# Substitutions in an antibody Fv against antibiotic biosynthesis monooxygenase

Target, antibiotic biosynthesis monooxygenase: MIVRIWRGWTTPANADAYEALLKGEVFPGIFAKRVDGFEAIELLRRDDGDEVEFTTLMWFRDLDAVKAFAGHDYEAAYVPVAARRILKRFDDRSRHHERRAREVPEQRETGKG

Starting Fv: VH: QVQLQESGPGLVAPSQSLSITCTVSGFSLAYTDMNWVRQPPGKGLEWLGMITFLGTKYYNSALKSRLSISKDNSKSQVFLKMNSLHTDDTARYYCAREAFDDSFYWGQGTTLTVSS VL: DIVLTQSPASLSASVGETVTITCRASGNIDDILAWYQQKQGKSPQLLVYSASNLADGVPSRFSGSGSGTQYSLKINSLQPEDFGSYYCQHFDVSPTTFGGGTKLEIK

This is the structural model for those sequences.
């Protein structure tokens, strides 16, 4: 599993509108591509006083799936024009990390309940 | 399903005004940038203007004195108004939504003929 | 303001030939370029987005290429259904602009 990480920042006044753009237009558009090996997208939001930070985590099976989504220069960030009109600033490049572990606590079941 | 449907008067006399309505479904105008484009018979595509999802408006500089774009999010409608029509305004008029891949999704268009 | 200069304005070719249409931008557009096909009486239909990505359902005989200010649409093995008009398009935070169009006629 590979995660593709990207960040963008809005003013506080524009944050809710930007989140609506991501959920209503951008994420459905990405899913409609039906990229083989694209697994999930997560949206994280942090209110930081003068700015609101959004982080997207896109999960891919492998790097070939990332390239199928992002093209040959897969580290170049894809930022739709509608997003660039509202964002205060954003990452020009997405970062890719290989997931080496995912651990879940096994405290839900105590054996005999 | 995403749908865009333009409707307008069809035939209008010179010096009068044009009003065209674009009714959309399958997406919200609260998060979608919308554009108007026209195409005179046998000619290329001419961008007229746009309204962003925040309500900011941009117009073709050559036409902006005659154009007005507005929308009503609750009715899922975008409006184009053009004043002081001349025969050169005869064209097919399209509304288009911006897609996330930086392309347009087009309506079917509606034809306007400006003739006395 | 970006200006797109599209060439040729018209082109005649036979079925089976390969044709290339070009689009020159007045400044760097960073591959933010779409190509559309328009048949008589119809709305434009997306062929290529982001300069080189083929839209869903578009035959593989179509391809887009280029970078910076110079872009091309290539149609290999021309078919009868490929005649019509072709347009390049760019938009960014600035409003959209179109090339002047290329009319492709079958000999």
């Amino acid at each position: 599993m590979i995660v593709r990480i990207w960040r963008g920042w809005t003013t506080p006044a524009n944050a809710d509108a930007y989140e609506a753009l991501l959920k209503g237009e951008v994420f459905p558009g990405i899913f409609a591509k039906r990229v083989d090996g694209f697994e999930a997208i997560e949206l994280l939001r942090r209110d930081d006083g003068d700015e609101v930070e959004f982080t997207t985590l896109m999960w891919f099976r492998d790097l070939d799936a990332v390239k199928a989504f992002a093209g040959h220069d897969y580290e170049a960030a894809y930022v739709p024009v509608a997003a660039r009109r509202i964002l205060k600033r954003f990452d020009d490049r997405s970062r890719h990390h290989e997931r080496r572990a995912r651990e879940v606590p096994e405290q839900r079941e105590t054996g005999k309940g | 399903q995403v749908q865009l449907q333009e409707s307008g008067p069809g035939l209008v006399a010179p010096s009068q005004s044009l009003s065209i309505t674009c009714t959309v479904s399958g997406f919200s105008l609260a998060y979608t940038d919308m554009n108007w484009v026209r195409q005179p018979p046998g000619k290329g595509l001419e961008w007229l203007g746009m309204i962003t999802f925040l309500g900011t408006k941009y117009y073709n500089s050559a036409l902006k004195s005659r154009l007005s774009i507005s929308k009503d999010n609750s009715k899922s409608q975008v409006f184009l108004k053009m004043n002081s029509l001349h025969t050169d305004d005869t064209a097919r008029y399209y509304c288009a939504r911006e897609a996330f891949d930086d392309s347009f999704y087009w309506g079917q268009g509606t034809t306007l003929t400006v003739s006395s | 303001d970006i200006v797109l200069t599209q060439s040729p304005a018209s082109l005649s070719a036979s079925v089976g030939e390969t044709v290339t249409i070009t689009c020159r931008a007045s400044g760097n557009i960073d591959d933010i370029l779409a190509w559309y096909q328009q048949k008589q009486g119809k709305s434009p239909q997306l062929l290529v987005y982001s300069a080189s990505n083929l839209a869903d359902g578009v035959p593989s005989r179509f391809s887009g290429s280029g970078s910076g200010t110079q872009y091309s649409l290539k149609i290999n093995s021309l078919q009868p259904e490929d005649f019509g008009s072709y347009y390049c398009q760019h938009f960014d935070v600035s409003p959209t602009t179109f090339g002047g169009g290329t009319k492709l006629e079958i000999k």

The site is largely helical and spans two stretches of the target, N14 to K33 and Y78 to I86. It mixes nonpolar surface with charged residues, including E25, R84 and R85. All three heavy-chain CDR loops reach it, as does CDR-L3.

Binder residues are marked HC (heavy chain) or LC (light chain), and unmarked residues belong to the target. Numbering is sequential along each chain. All structures, and every gain, loss or neutral effect, are computational estimates rather than measurements. Each round modifies the template, the best design so far, and is compared with it.

## CDR-H2 and the CDR-H3 loop

Round 1 introduces HC L54I in CDR-H2, where the leucine rests against I86. Next to the template, the variant is predicted to bind better, and it becomes the new template. Isoleucine keeps the I86 contact, while HC F100 gains V26 and P80 and HC D102 forms a hydrogen bond to Y78. Branching closer to the backbone may subtly reseat the binder, although the local contacts offer no explanation.

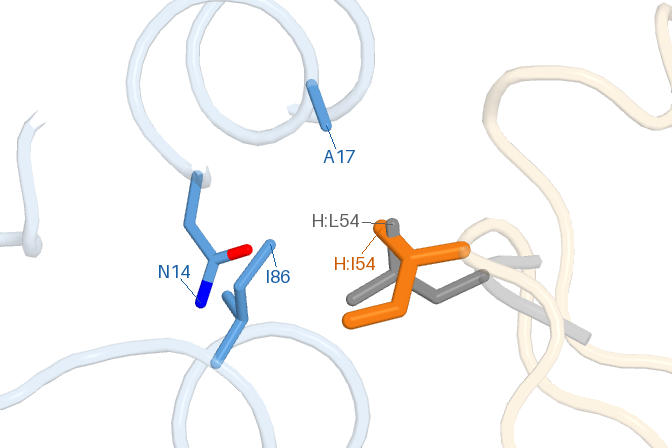
HC L54I with target N14, A17 and I86, showing the old side chain in gray, the new one in orange and target residues in blue. These views use one predicted model apiece and draw its polar contacts as dashes; the discussion ignores those that don't recur across predictions.

Round 2 tests HC D102G in CDR-H3. The aspartate lies against V81, hydrogen-bonds to its backbone and to Y78, and forms a salt bridge with R84. Computed binding is far worse than the template's. Glycine only grazes V81, and HC F100 loses its I30 contact and its backbone hydrogen bond to E25. Removing the carboxylate probably unanchors this part of the loop.

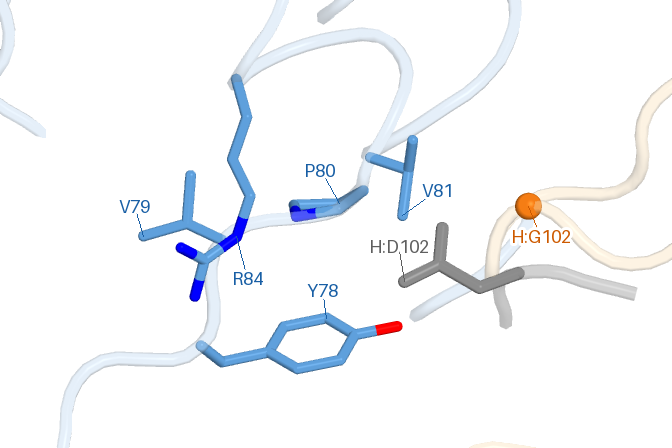
HC D102G with target Y78, P80, V81 and R84.

Round 3 combines HC F100W and HC D101T. The phenylalanine contacts V26, G29, I30, Y78 and P80, with backbone hydrogen bonds to E25 and Y78, whereas the aspartate hardly reaches Y78. In the model, the pair appears favorable to binding, and both substitutions are carried forward. Tryptophan preserves the hydrogen bonds, gives up P80 and adds packing against E25 and K33, while threonine stays peripheral. The broader ring is a plausible cause, but neither substitution is tested alone.

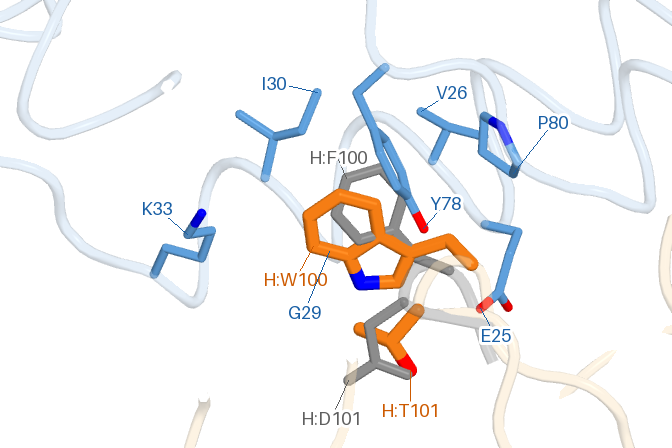
HC F100W and HC D101T with target E25, V26, G29, I30, K33, Y78 and P80.

## CDR-H1 and the surface from A20 to E25

Round 4 makes HC Y31I in CDR-H1, replacing a tyrosine that covers A20, L21, G24 and E25. The predicted grip on the target neither tightens nor loosens, so the template stands. Isoleucine keeps all but E25, and HC D102 trades its Y78 hydrogen bond for a salt bridge with R84. An aliphatic side chain apparently serves this patch about as well as a ring.

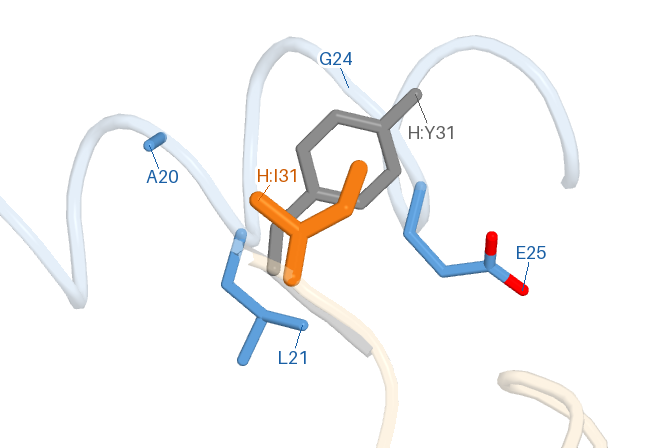
HC Y31I with target A20, L21, G24 and E25.

Round 5 evaluates HC Y31D at the same tyrosine, and the computed effect is strongly unfavorable. Aspartate packs only against G24 and brings its charge close to E25, while HC W100 loses packing against E25 and V26. Charge repulsion and lost nonpolar coverage probably both contribute.

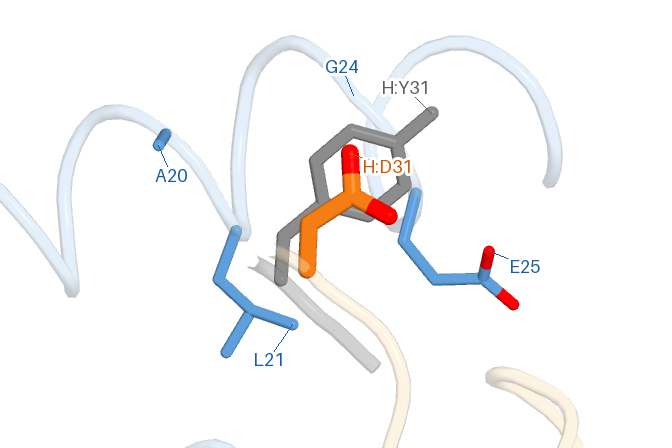
HC Y31D with target A20, L21, G24 and E25.

## Around the charged residues R84, R85 and E25

Round 6 introduces HC D102K, where the aspartate touches V81 and hydrogen-bonds to Y78 and the V81 backbone. The predicted verdict is a large destabilization of binding. Lysine still touches V81 but makes neither bond. HC W100 loses its hold on E25 and V26, though HC D33 and HC F53 gain A82. As with glycine, the likely problem is the missing hydrogen-bond acceptor.

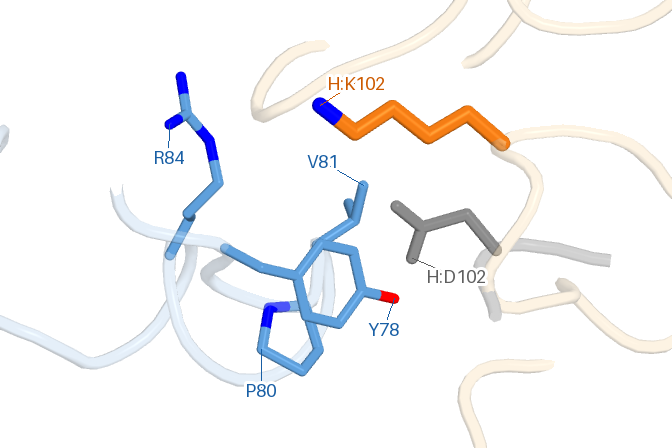
HC D102K with target Y78, P80, V81 and R84.

Round 7 tests HC M50Y in CDR-H2, where methionine lies against R85. Beside the template, this variant is expected to bind worse. Tyrosine keeps the contact and adds a hydrogen bond to R85, but HC W100 loses V26. A rigid ring may fit beside the arginine less easily than flexible methionine, despite the extra bond.

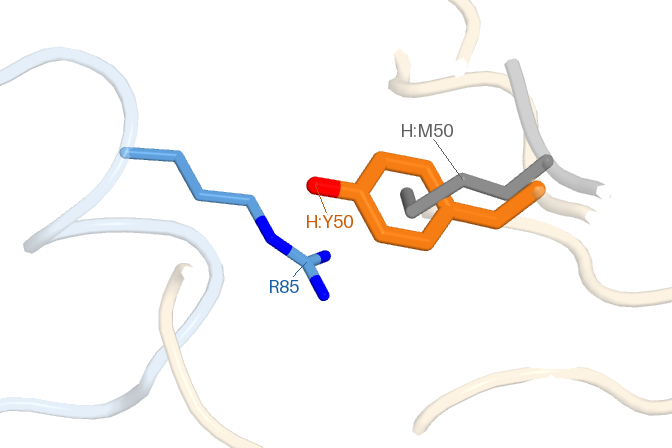
HC M50Y with target R85.

Round 8 makes HC R97H at the base of CDR-H3, where arginine forms a salt bridge with E25. Variant and template are roughly equivalent in computed binding, and arginine stays. Histidine only brushes E25, and HC W100 also stops packing against it. The bridge may be worth little overall, as happens when pairing charges costs them their contact with water.

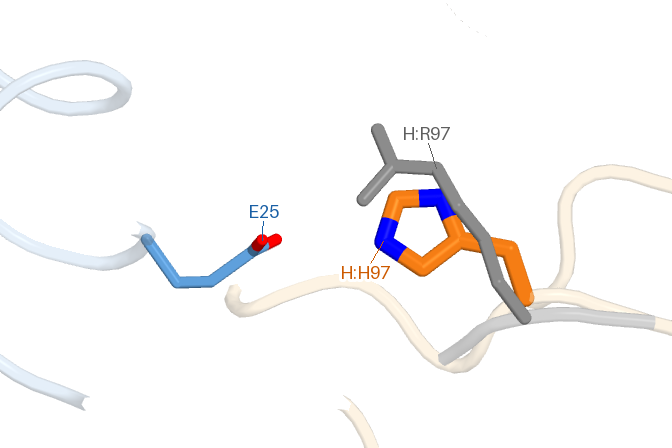
HC R97H with target E25.

Round 9 introduces HC E98D in CDR-H3, shortening a side chain that forms a salt bridge with R85. Placed in the template, it appears highly unfavorable to modelled binding. Aspartate retains the bridge, so the contacts do not explain the loss. The extra reach of glutamate may allow better geometry.

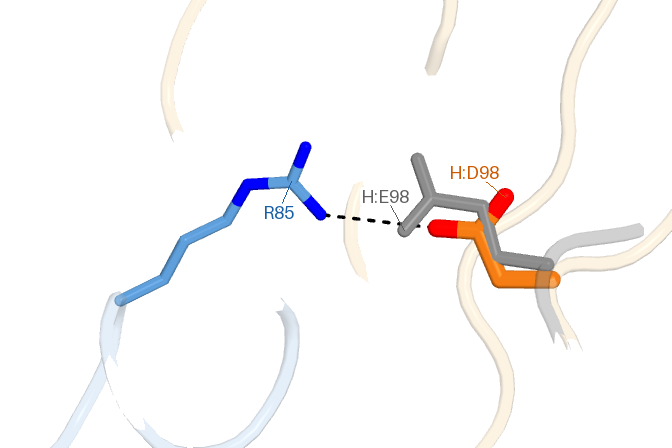
HC E98D with target R85.

## Nonpolar contacts around L21 and I30

Round 10 pairs HC F53V in CDR-H2 with HC W100Y. The phenylalanine contacts A17, L21 and I86, and the tryptophan covers E25, V26, G29, I30, K33 and Y78. The predicted grip is about the same, and neither substitution is kept. Valine retains only I86, while neighboring HC I54 gains N14. Tyrosine packs against just G29 and K33, but keeps the backbone hydrogen bonds and adds a bond to the G29 backbone. New contacts may offset lost packing, though the individual effects cannot be separated.

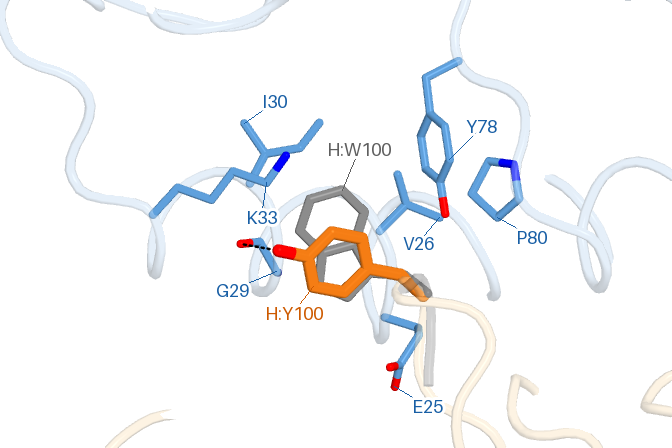
HC W100Y with target E25, V26, G29, I30, K33 and Y78.

Round 11 evaluates HC F53W, enlarging the ring that faces A17, L21 and I86. The prediction is strongly unfavorable. Tryptophan keeps these partners, reaches A82 and hydrogen-bonds to its backbone. Elsewhere, HC W100 gains P80 but loses I30 and its backbone bond to E25, and HC D102 gains the R84 salt bridge but loses its bond to the V81 backbone. The added bulk seems to displace CDR-H3.

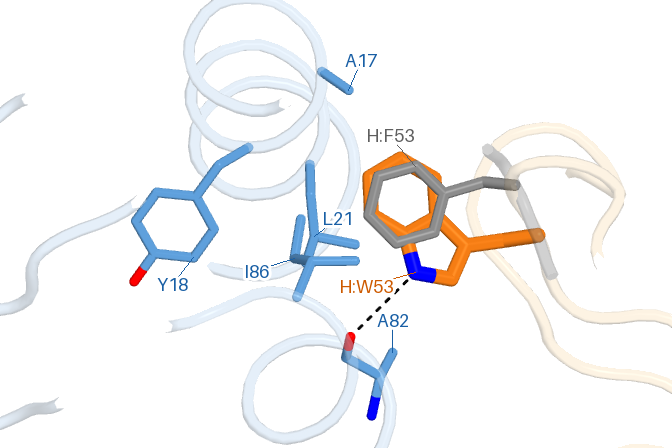
HC F53W with target A17, L21, A82 and I86.

Round 12 makes HC F53L at the same phenylalanine. The computed verdict is stabilizing for binding, and the variant becomes the template. Leucine contacts A17 and L21 but not I86, and HC D102 loses its Y78 hydrogen bond. The contacts alone do not account for the gain. Leucine may simply fit more comfortably than a ring while reaching surface that valine misses.

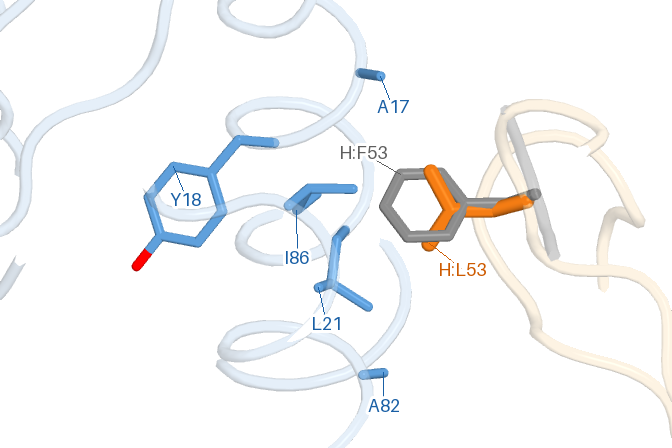
HC F53L with target A17, L21, A82 and I86.

## CDR-H3 and neighboring CDR-L3

Round 13 tests HC D102V, where aspartate now contacts P80 and V81 and hydrogen-bonds to the V81 backbone. Next to the template, the variant is predicted to bind far worse. Valine retains only the packing against V81, and HC W100 loses its interactions with E25 and V26. Similar size apparently cannot replace the hydrogen bond.

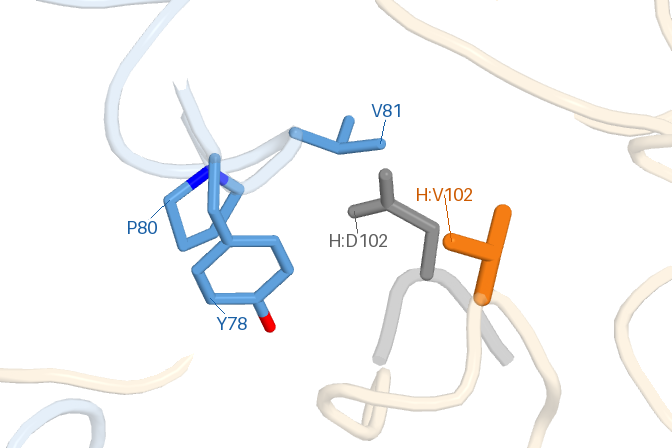
HC D102V with target Y78, P80 and V81.

Round 14 introduces HC A99S at an alanine that scarcely meets E25. Computed binding is comparable to that of the template, which is retained. Serine is just as peripheral, and its hydroxyl seems to find no partner on the target.

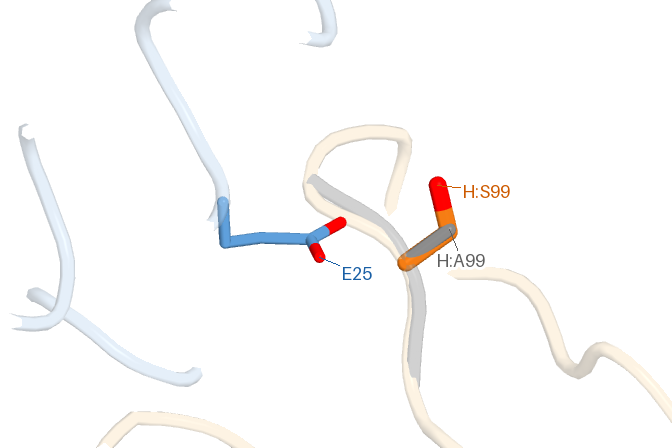
HC A99S with target E25.

Round 15 makes HC E98R, reversing the charge that pairs with R85. In the model, this appears very unfavorable to binding. Arginine bridges to E25 and touches A82, but sits close to the like charge of R85. LC I32 gains V81, while HC L53 loses L21 and LC V93 loses R84. Turning attraction to R85 into repulsion probably outweighs the new bridge.

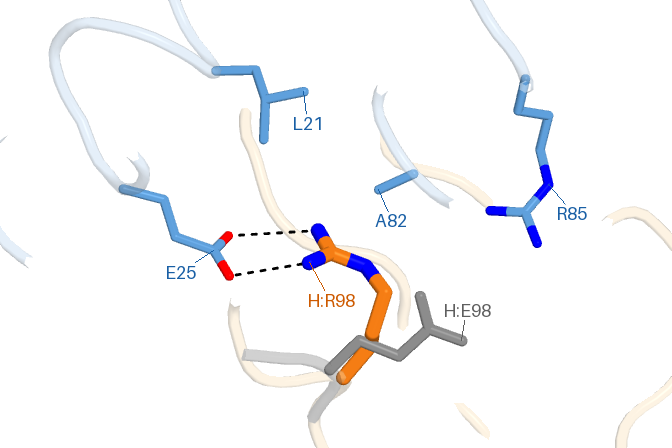
HC E98R with target L21, E25, A82 and R85.

Round 16 combines HC D102R with LC V93G in CDR-L3. The aspartate contacts P80 and V81 and bonds to the V81 backbone; the valine lies against R84 and R85, with a backbone hydrogen bond to R85. The predicted grip loosens greatly. Arginine touches V81 without the hydrogen bond and approaches the positive R84, while glycine keeps only its backbone bond. The backbone bond of LC D92 shifts from R85 to R84. The loss fits the other replacements of HC D102, but the missing valine may contribute too.

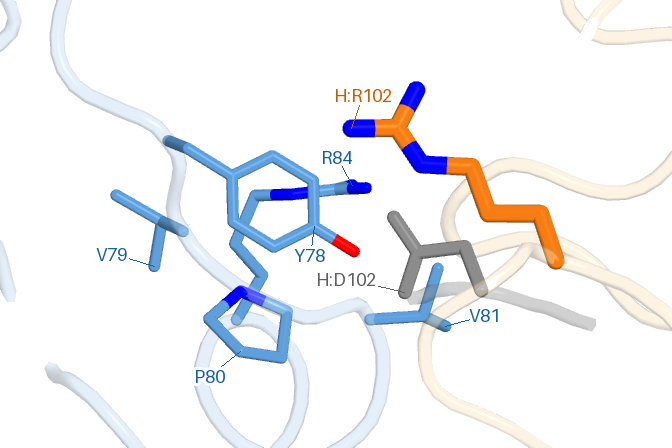
HC D102R with target Y78, P80, V81 and R84.

Round 17 evaluates LC D92E, where aspartate makes a salt bridge with R84 and a backbone hydrogen bond to R85. The computed effect is neutral, and the substitution is not adopted. Glutamate keeps the backbone bond but loses the bridge, suggesting that this charge pair adds little.

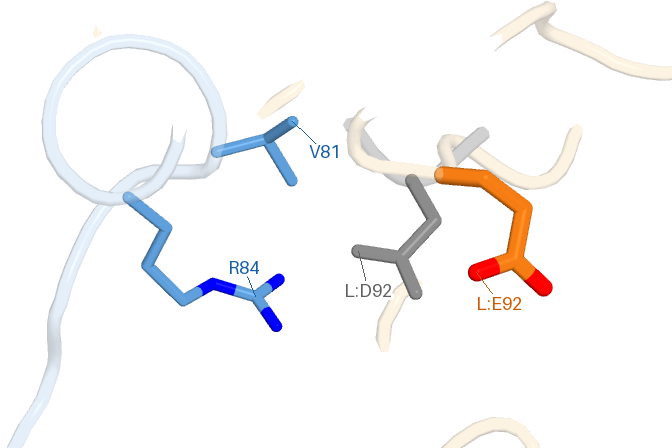
LC D92E with target V81 and R84.

Round 18 tests HC A99I at the alanine that skims E25. The predicted verdict is neutral for binding, leaving the template unchanged. Isoleucine also makes little contact with E25, although HC D102 regains its Y78 hydrogen bond. As with serine, the side chain seems to lie outside the working interface.

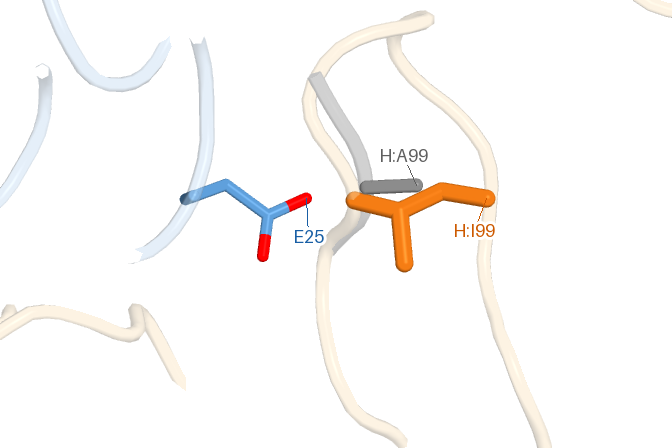
HC A99I with target E25.

## The interface as a whole

The best design comes from round 12 and carries HC F53L, HC L54I, HC F100W and HC D101T. It is predicted to bind far better than the starting Fv, and its interface is modelled with confidence.

Final Fv: VH: QVQLQESGPGLVAPSQSLSITCTVSGFSLAYTDMNWVRQPPGKGLEWLGMITLIGTKYYNSALKSRLSISKDNSKSQVFLKMNSLHTDDTARYYCAREAWTDSFYWGQGTTLTVSS VL: DIVLTQSPASLSASVGETVTITCRASGNIDDILAWYQQKQGKSPQLLVYSASNLADGVPSRFSGSGSGTQYSLKINSLQPEDFGSYYCQHFDVSPTTFGGGTKLEIK

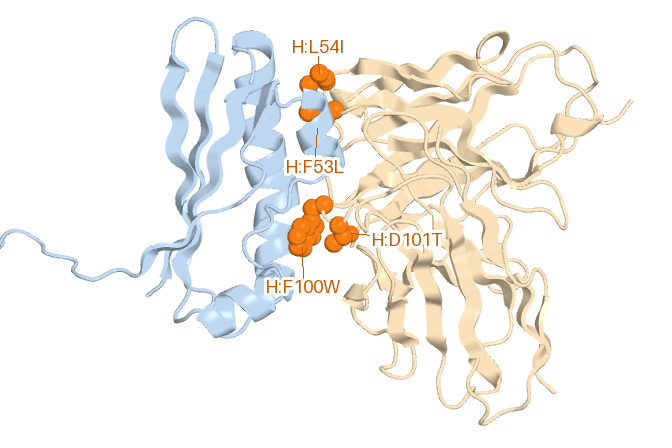
The final complex, with the target in pale blue, the binder in pale orange and side chains that differ from the start as orange spheres.

The predictions favor two precisely placed acids: glutamate at HC 98, paired with R85, and aspartate at HC 102, hydrogen-bonded to the V81 backbone. Every variant that replaces either has far weaker predicted binding, even when glutamate is merely shortened. HC D33 also pairs with R85 and LC F91 rests against V81, but neither is varied. The salt bridges of HC R97 and LC D92 appear dispensable, and HC 99 tolerates both serine and isoleucine.

Around these anchors, the predictions favor nonpolar side chains of suitable size: tyrosine or isoleucine at HC 31, methionine at HC 50, leucine at HC 53 and isoleucine at HC 54. A broad aromatic at HC 100 covers the surface from E25 to K33, with tryptophan favored over phenylalanine when accompanied by HC T101. The changes to avoid are an acid at HC 31 beside E25, positive charge at HC 98 or HC 102, and added ring bulk at HC 50 or HC 53, even when it brings a new hydrogen bond.